The target is a transcriptional regulator with an XRE-family HTH domain, from Actinomycetes.

Target sequence: MLEGVGGRLKRLRAQRRMTLTDVATATGISTSTMSRLETGQRRPTLELLLALSHVYRVPLDDLVAAPVQGDPRIRLKPSRVKGRTVIPLTQQPDGTQAWKIVIPTSKVTPELRAHDGHEWIYVLSGHLRLVLGAEDWVLAPGEVAEFSTDKPHWFGSTGDEPAEILSIFSRPGERMHVRGPAPHA

Starting binder, a 64-residue minibinder: PKYLDFDNGSFDENAELSDAKIKLVAELAQYYRYGIDNIDPSIYGISEEVVKAMYEKIKEYYEQ

Here is the predicted structure of the unmutated complex.
């Protein structure tokens, strides 16, 4: 069974050797509120979770996500995003992230975006349209594309059939910020 | 799905989160961090206004 948010908050505080008073000083959250949060006697608010994410230097989704319990299997939590089904294939937030994406047949105008990171796409079934800068590609099943996501990019339906892909993404800047010391003196 | 929440009130970042909304927070944060920016609020069964407001608050936090 997965650890509750309260237990996880208590563990994070203990790992950082912080007292309830230390947290109260850093966040403005009273020691009584922290105690009730940690024991499950009170539910968190979004504002409290954001403050704790900052103080503990833990991404918000890691703050509330259950820890790994020795079972290597990932529980799938499918979501729909703009008509696509997105299935996370990794649970840990640092490093490489993998997704299975089911893209329905669609005739949409590509809307290119850029962000920090690097992406691999492997086409599992159907054909995938990939727009990368000025180039416009169609990937067949079994084909792989790799690119820096700081280039304007978009991928989606060719308009002819659904596509199913594996997307693997890395965000080096985020890892550097989480693991490195402050960059200024 | 069990993470659905029937709280139809306006978004209040200081309101206590149900178990369903805690799971939603985790999913929205993952979507933001992994570059999935085309979220469809209607699939959560919670007010689109609440989901959008939660996402924008998370986004503001990470972009400050």
């Amino acid at each position: 069974m997965l650890e509750g948010v309260g237990g996880r908050l208590k563990r994070l505080r203990a790992q950082r050797r912080m007292t309830l008073t230390d947290v109260a000083t850093a966040t403005g959250i009273s020691t009584s509120t922290m105690s009730r949060l940690e024991t499950g006697q009170r539910r968190p608010t979004l504002e409290l979770l954001l403050a704790l994410s900052h103080v503990y230097r833990v991404p918000l989704d890691d703050l509330v996500a259950a820890p790994v319990q020795g079972d290597p299997r990932i529980r799938l939590k499918p979501s729909r995003v703009k008509g696509r089904t997105v299935i996370p294939l990794t649970q840990q937030p640092d490093g490489t992230q993998a997704w299975k994406i089911v893209i329905p047949t669609s005739k949409v105008t590509p809307e290119l975006r850029a962000h920090d990171g690097h992406e691999w796409i492997y086409v599992l079934s159907g054909h995938l349209r990939l727009v990368l800068g000025a180039e416009d590609w169609v990937l067949a099943p079994g084909e792989v594309a790799e690119f820096s996501t700081d280039k304007p990019h978009w991928f989606g339906s060719t308009g002819d059939e659904p596509a199913e892909i594996l997307s693997i993404f890395s965000r080096p800047g985020e890892r550097m910020h989480v693991r490195g010391p402050a960059p200024h003196a | 799905p069990k993470y659905l929440d029937f709280d139809n009130g306006s978004f209040d970042e200081n309101a206590e989160l149900s178990d369903a909304k805690i799971k939603l927070v985790a999913e929205l944060a993952q979507y933001y961090r992994y570059g999935i920016d085309n979220i469809d609020p209607s699939i959560y069964g919670i007010s689109e206004e609440v989901v959008k407001a939660m996402y924008e608050k998370i986004k503001e936090y990470y972009e400050q």

Every structure and every binding outcome described here is computed by a model; none has been measured in a laboratory.

Begin with Arg33, in the binder's first helix. In the starting design, which is the first current lead, its side chain rests on the target's Pro59 and Pro93 and forms a salt bridge with the target's Asp61. The mutation is Arg33→Asp, which swaps a long positive side chain for a short negative one. Does it raise, lower or preserve predicted binding to the target?

It lowers it, so the starting design remains the current lead. Asp33 has no lasting contact with the target, and the binder settles into a shifted pose. Elsewhere, the binder's Glu27 picks up a salt bridge with the target's Arg73, while Tyr34 loses its packing on Gln97. The likely reason is charge: an aspartate facing the target's Asp61 would meet repulsion where arginine found attraction.

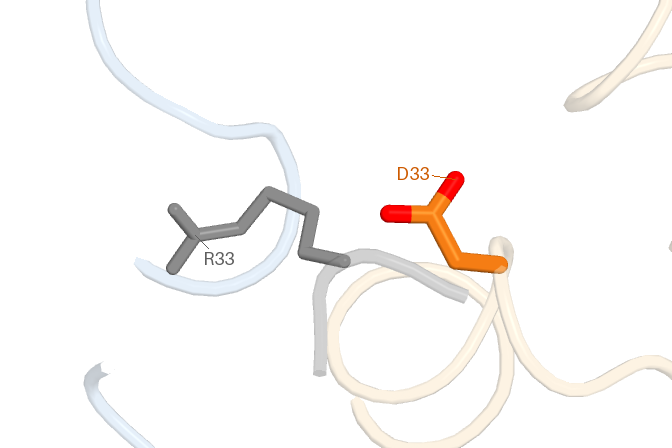
Close-up of Arg33→Asp, with the old side chain in gray and the new one in orange; target residues are blue in these close-ups, but none is near enough to be drawn here. Only one of the repeated predictions is pictured each time, with dashes for its possible hydrogen bonds; the text follows the consensus of the predictions, so the two can differ.

Next comes Met54, in the binder's second helix, which makes only slight contact with the target's Leu46. The mutation is Met54→Asn, trading a greasy side chain for a polar one. Is the variant predicted to be a poorer binder than the current lead?

Yes, a poorer binder, and the mutation is not kept. The model does not settle on a trustworthy placement for this variant, so there are no new contacts to read. A plausible inference is that a polar asparagine is less at home than methionine beside a greasy leucine.

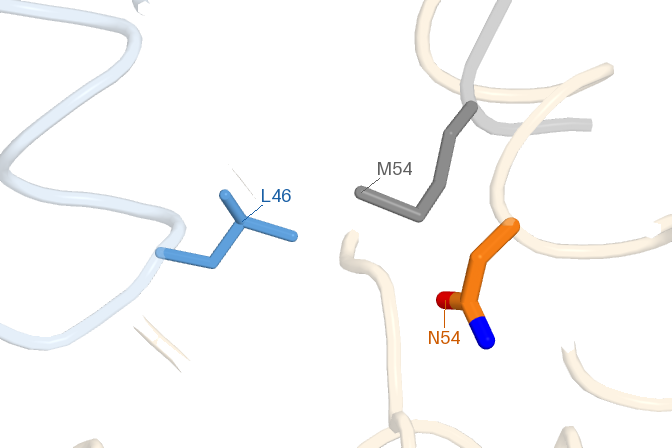
Close-up of Met54→Asn, with the target's Leu46.

Tyr31 sits in the first helix and only grazes the target's Ser79. The mutation is Tyr31→Ser, which removes a large aromatic ring and leaves a small polar group. Is the variant predicted to strengthen or weaken binding?

Neither; predicted binding stays about the same, and the current lead is unchanged. Ser31 makes no lasting contact, the pose shifts, and the binder's Arg33 no longer packs on the target's Pro93. Since Tyr31 was contributing so little contact, there was probably little to lose by shrinking it.

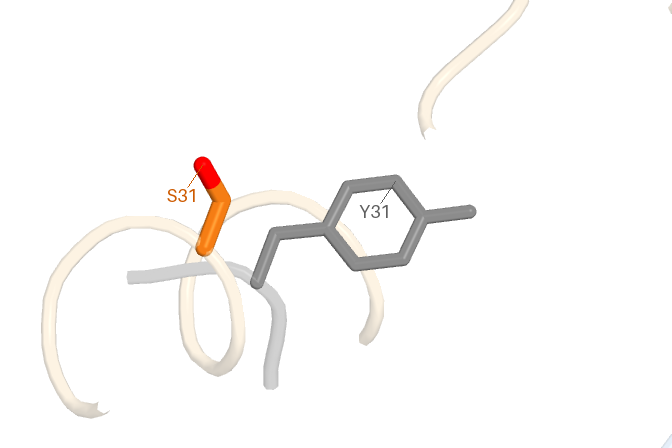
Close-up of Tyr31→Ser, with the old binder laid onto the new pose and no target residue near enough to be drawn.

Tyr62, near the end of the second helix, uses its side chain to hydrogen-bond to the backbone of the target's Leu60. The mutation is Tyr62→Met: still a sizeable side chain, but without the hydroxyl or the ring. Is the variant predicted to be a stronger binder?

No, it is predicted to be a weaker binder, and Tyr62 stays. Met62 has only a light touch on Leu60, the pose shifts, and Tyr34 loses its packing on the target's Gln97. Methionine cannot replace tyrosine's hydrogen bond, which probably accounts for at least part of the drop.

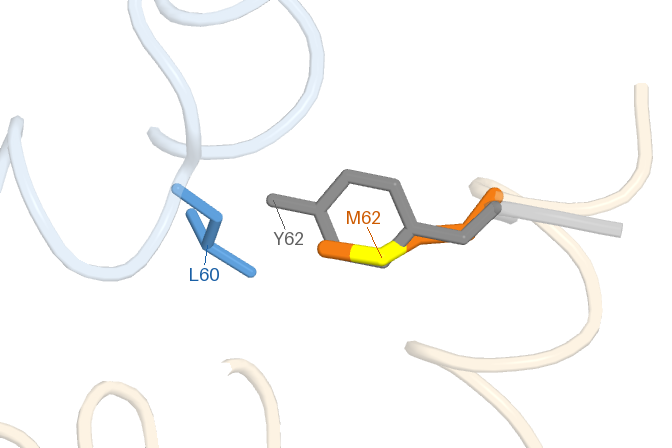
Close-up of Tyr62→Met, with the old binder laid onto the new pose and the target's Leu60.

Asn38 lies in the loop after the first helix, where it packs against the target's Lys82. The mutation is Asn38→Pro, which gives up a polar side chain for a rigid ring. Does it raise, lower or preserve predicted binding?

It preserves it, near enough, and the current lead stands. Pro38 has no steady contact with the target. The pose shifts, and three contacts elsewhere disappear: Arg33 on Pro93, Tyr34 on Gln97 and Lys57 on Leu50. The contacts alone would suggest a loss, so they do not explain why the prediction holds level.

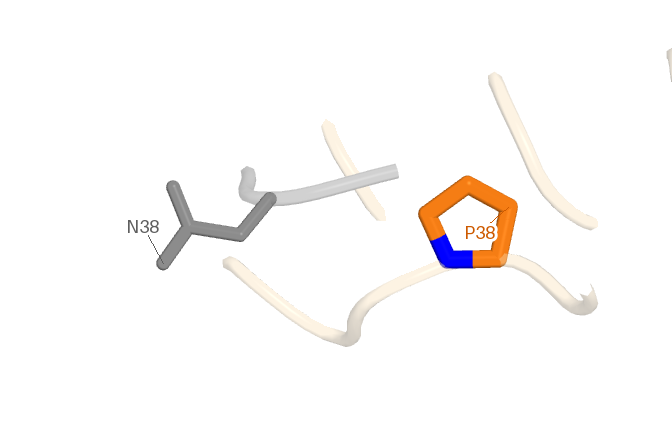
Close-up of Asn38→Pro, with the old binder laid onto the new pose and no target residue near enough to be drawn.

Glu13 is in the loop leading up to the first helix. Its backbone hydrogen-bonds with the backbone of the target's Leu46 and Glu47, while its side chain packs on Glu47, one negative charge close to another. The mutation is Glu13→Ala, which removes the binder's charge. Is the variant predicted to be a poorer binder than the current lead?

No, it is predicted to be a better binder, and it becomes the current lead. Ala13 keeps both the backbone hydrogen bonds and the packing on Glu47, although the pose shifts and Tyr34 gives up its contact with Gln97. Relief from the clash of like charges is the likely benefit.

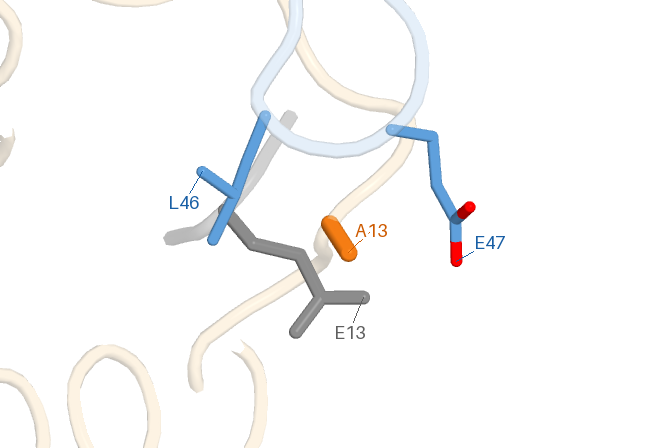
Close-up of Glu13→Ala, with the target's Leu46 and Glu47.

A little further along the same loop, Glu16 forms a salt bridge with the target's Arg42 and packs on its neighbor Arg43. The mutation is Glu16→Val, exchanging a negative side chain for a greasy one. Is the variant predicted to strengthen or weaken binding?

It is predicted to weaken it, so Glu16 is retained. Val16 still packs on Arg43, but the salt bridge is gone, and elsewhere Tyr34 loses its packing on the target's Pro88. Valine has no charge to offer a patch containing two arginines, which is probably what costs the variant.

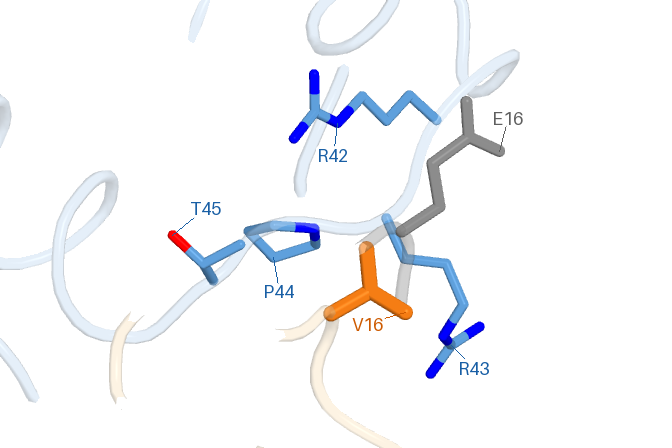
Close-up of Glu16→Val, with the target's Arg42, Arg43, Pro44 and Thr45.

Ala29 is in the first helix, packed against the target's Leu60 and Asp61. The mutation is Ala29→Ser, which adds one small polar group while barely changing the size. Is the variant predicted to be a stronger binder?

Yes, stronger, and it takes over as the current lead. Ser29 keeps the packing on Leu60 and Asp61 and adds hydrogen bonds from its side chain to Asp61, at both the backbone and the side chain. With the shifted pose, the binder's Tyr61 also gains packing and a hydrogen bond at the target's Ser53, though it loses a hydrogen bond to the backbone of Leu50. The new polar contacts with Asp61 are a reasonable explanation.

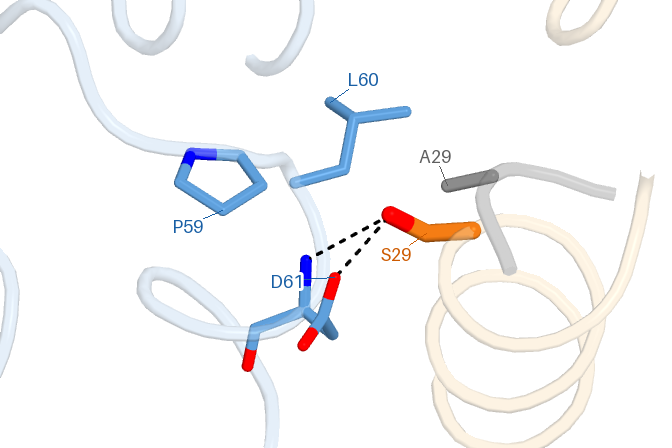
Close-up of Ala29→Ser, with the target's Pro59, Leu60 and Asp61.

Stay at that position, where Ser29 now packs on Leu60 and Asp61 and hydrogen-bonds to Asp61. The mutation is Ser29→Ile, which brings in a bulkier, wholly greasy side chain. Does it raise, lower or preserve predicted binding?

It lowers it, by a large margin, and Ser29 remains. No reliable placement emerges for this variant, so its contacts cannot be described. Isoleucine is larger than serine and cannot form the side-chain hydrogen bonds to Asp61; either change, or both, may be to blame.

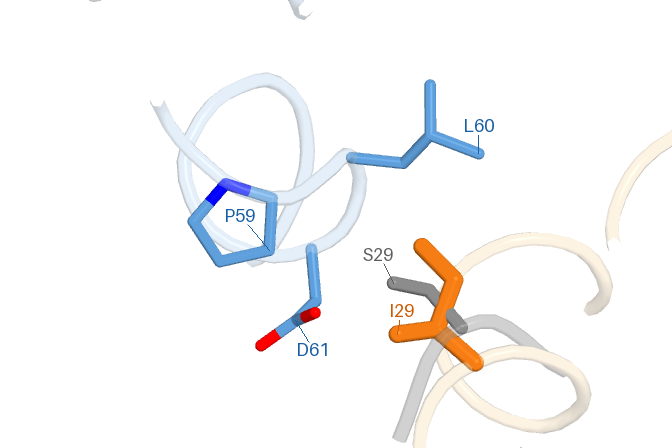
Close-up of Ser29→Ile, with the variant laid onto the earlier design's pose and the target's Pro59, Leu60 and Asp61.

Glu27, also in the first helix, has no steady contact with the target in the current lead. The mutation is Glu27→Lys, a full reversal of charge. Is the variant predicted to be a poorer binder than the current lead?

No, it is predicted to be an equivalent binder, and the current lead does not change. Lys27 likewise finds no steady partner on the target, even though the pose shifts. A side chain that touches nothing on the target probably has little influence, whichever charge it carries.

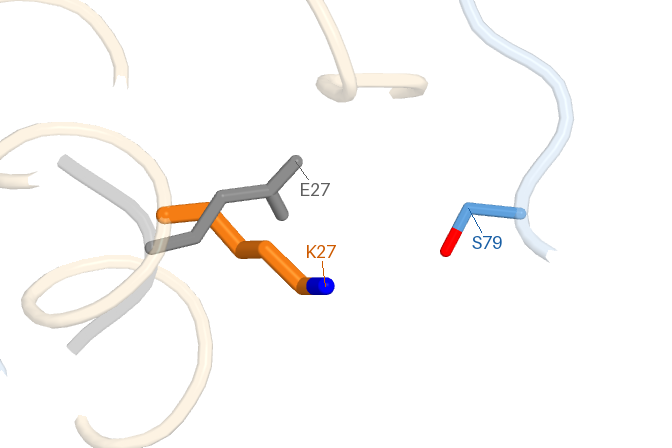
Close-up of Glu27→Lys, with the old binder laid onto the new pose and the target's Ser79.

Return to Tyr62 in the second helix. In the current lead it packs on the target's Pro59, and its side chain hydrogen-bonds to the backbone of Leu60. The mutation is Tyr62→Val, a much smaller side chain with no polar group. Is the variant predicted to strengthen or weaken binding?

It is predicted to weaken it, and severely, so Tyr62 is kept. The pose shifts, and Val62 is left brushing the target's Arg171, with both earlier contacts gone. Valine lacks the size of tyrosine as well as its hydroxyl, so the loss probably reflects one or both.

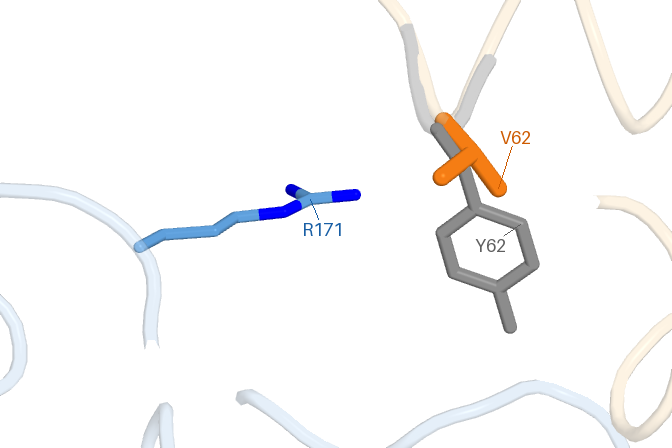
Close-up of Tyr62→Val, with the old binder laid onto the new pose and the target's Arg171.

The same tyrosine, with the same contacts to Pro59 and Leu60, can be replaced by a side chain that is both aromatic and polar. The mutation is Tyr62→His. Is the variant predicted to be a stronger binder?

No, it is predicted to be a much weaker binder, and the current lead survives again. His62 makes no steady contact in the shifted pose. Tyr61 next door also suffers, losing its packing and hydrogen bond at the target's Ser53 and its hydrogen bond to the backbone of His54. Histidine is smaller than tyrosine, so being aromatic and polar is apparently not enough here without tyrosine's size.

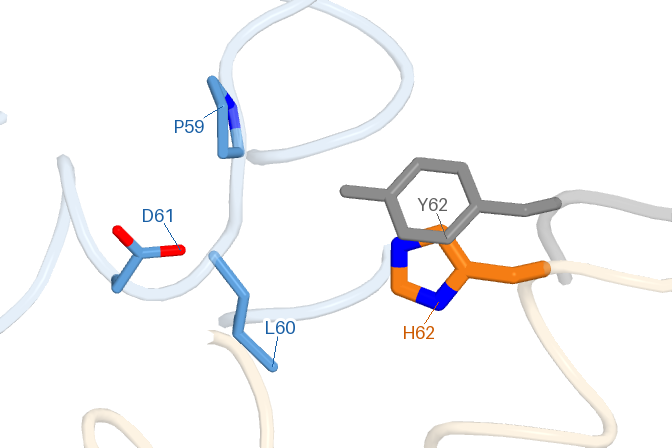
Close-up of Tyr62→His, with the target's Pro59, Leu60 and Asp61.

Ala26, in the first helix, lies lightly against the target's Asp61 and Val64. The mutation is Ala26→Gly, which takes away the side chain's only carbon. Does it raise, lower or preserve predicted binding?

It raises it, and the variant becomes the current lead. Gly26 itself touches Asp61 and Val64 just as lightly as before. The differences lie elsewhere: the side chain of Gln30 gains a hydrogen bond to the backbone of the target's Leu76, and Ile36 now packs on Pro78. Against that, Lys23 comes close to the like-charged Arg73, Ser29 loses its hydrogen bond to the backbone of Asp61, and Ile58 stops packing on Leu46. With gains and losses mixed, the contacts do not clearly explain the improvement.

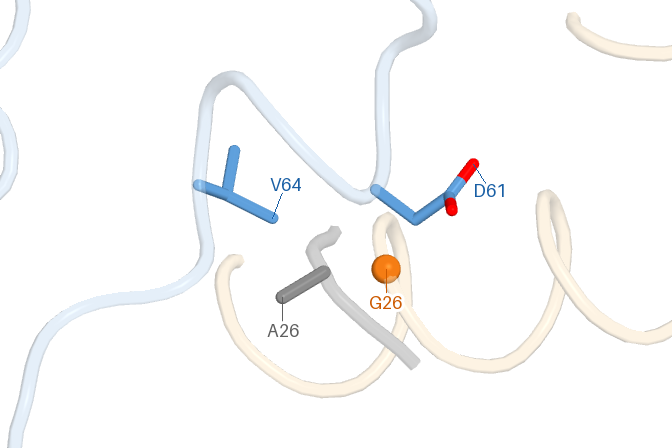
Close-up of Ala26→Gly, with the target's Asp61 and Val64.

Tyr61, in the second helix, packs on the target's Leu50, Ser53 and His54, and its side chain hydrogen-bonds to Ser53 and to the backbone of His54. The mutation is Tyr61→Thr, which keeps a hydroxyl but loses the ring. Is the variant predicted to be a poorer binder than the current lead?

Yes, a poorer binder, and Tyr61 stays. Thr61 packs on Leu50 alone. In the shifted pose Ile58 regains its packing on Leu46, but Gln30 loses its hydrogen bond to Leu76, and Tyr34 its packing on Pro78. Threonine is probably too small to cover what tyrosine covered.

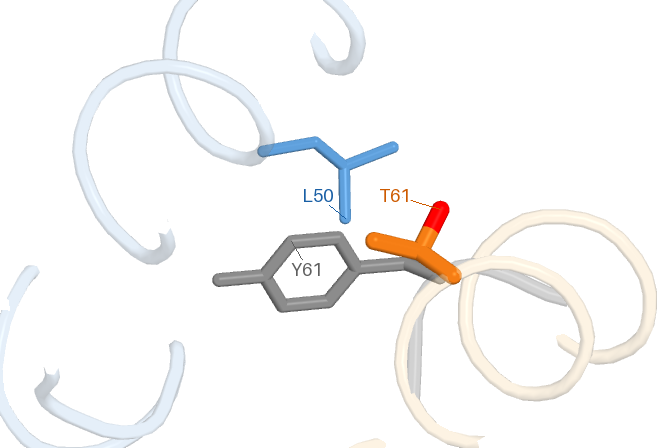
Close-up of Tyr61→Thr, with the old binder laid onto the new pose and the target's Leu50.

Ile58, one turn earlier in the same helix, packs on the target's Leu60. The mutation is Ile58→Thr, similar in shape but partly polar. Is the variant predicted to strengthen or weaken binding?

It is predicted to weaken it, by a wide margin, and the mutation is dropped. Thr58 makes only faint contact with Leu46, Leu50 and Leu60. The pose shifts, and the contacts of Gln30 with Leu76 and Tyr34 with Pro78 vanish. A polar hydroxyl among three leucines is a likely handicap.

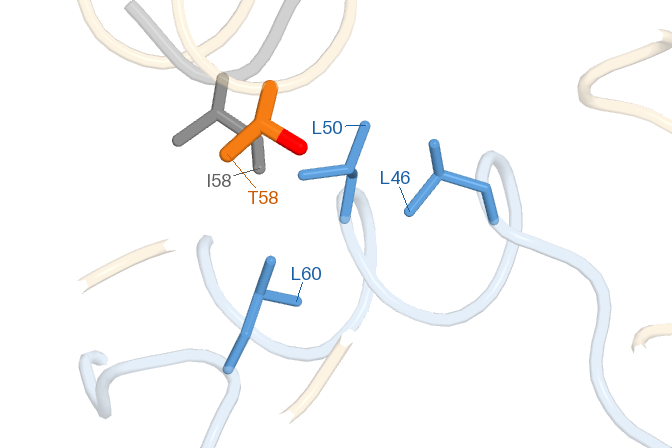
Close-up of Ile58→Thr, with the target's Leu46, Leu50 and Leu60.

Finally, go back to the loop before the first helix, where Ala13 shares backbone hydrogen bonds with the target's Leu46 and Glu47 and packs on Glu47. The mutation is Ala13→Asp, which puts a negative charge there, on a shorter side chain than the original glutamate's. Is the variant predicted to be a stronger binder?

No, it is predicted to be a weaker binder, so Ala13 remains. The backbone hydrogen bonds persist, and Asp13 packs on Leu46, but its charge lies close to that of Glu47. The pose shifts too, and Gln30 and Tyr34 lose their contacts with Leu76 and Pro78. Repulsion between like charges is again the likely problem.

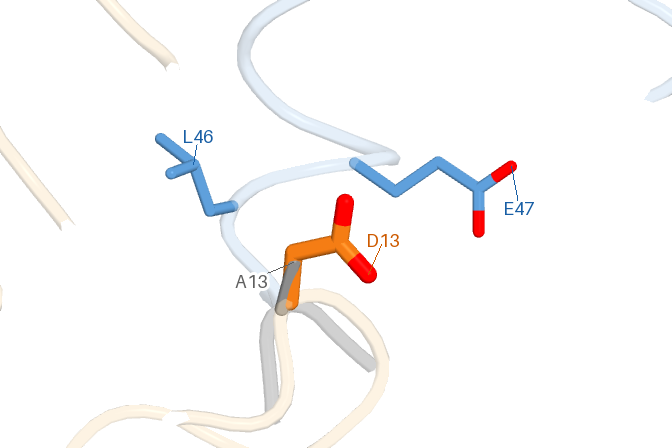
Close-up of Ala13→Asp, with the old binder laid onto the new pose and the target's Leu46 and Glu47.

The overall best is therefore the lead that carries Glu13→Ala + Ala29→Ser + Ala26→Gly, and its predicted binding is far better than the starting design's.

Final binder: PKYLDFDNGSFDANAELSDAKIKLVGELSQYYRYGIDNIDPSIYGISEEVVKAMYEKIKEYYEQ

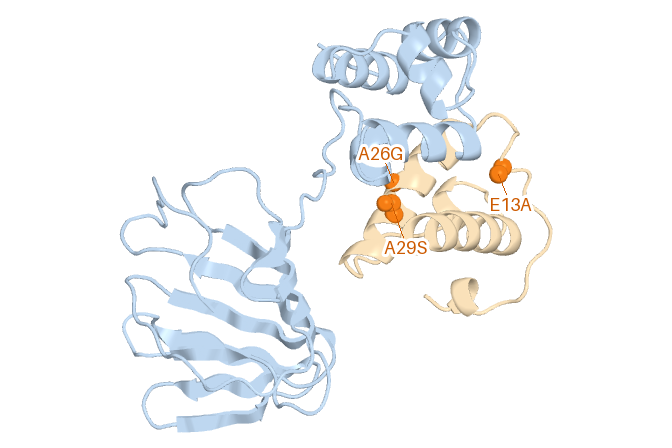
The whole final complex, with the target in pale blue, the binder in pale orange, and the side chains that differ from the start shown as orange spheres.

What does this target want from a binder? The predictions favor a loop and two helices, each matched to its own patch. In the loop, position 13 does best with a small, uncharged side chain: its backbone does the bonding, and both acids tried there sit too near the target's Glu47. Position 16 favors a negative side chain to pair with Arg42.

In the first helix, position 33 favors a positive side chain facing Asp61, and an acid is best avoided. Position 29 favors something small and polar that can hydrogen-bond to Asp61; bulky, greasy isoleucine fares very badly. Glycine is favored over alanine at position 26, for reasons the contacts leave open.

In the second helix, position 62 calls for tyrosine, since methionine, valine and histidine all fall short. Position 61 also favors tyrosine over the smaller threonine, position 58 a greasy side chain against the target's leucines, and position 54 methionine over polar asparagine. Positions 27, 31 and 38 appear tolerant of the single change tried at each, which makes them reasonable places to vary a design for other purposes.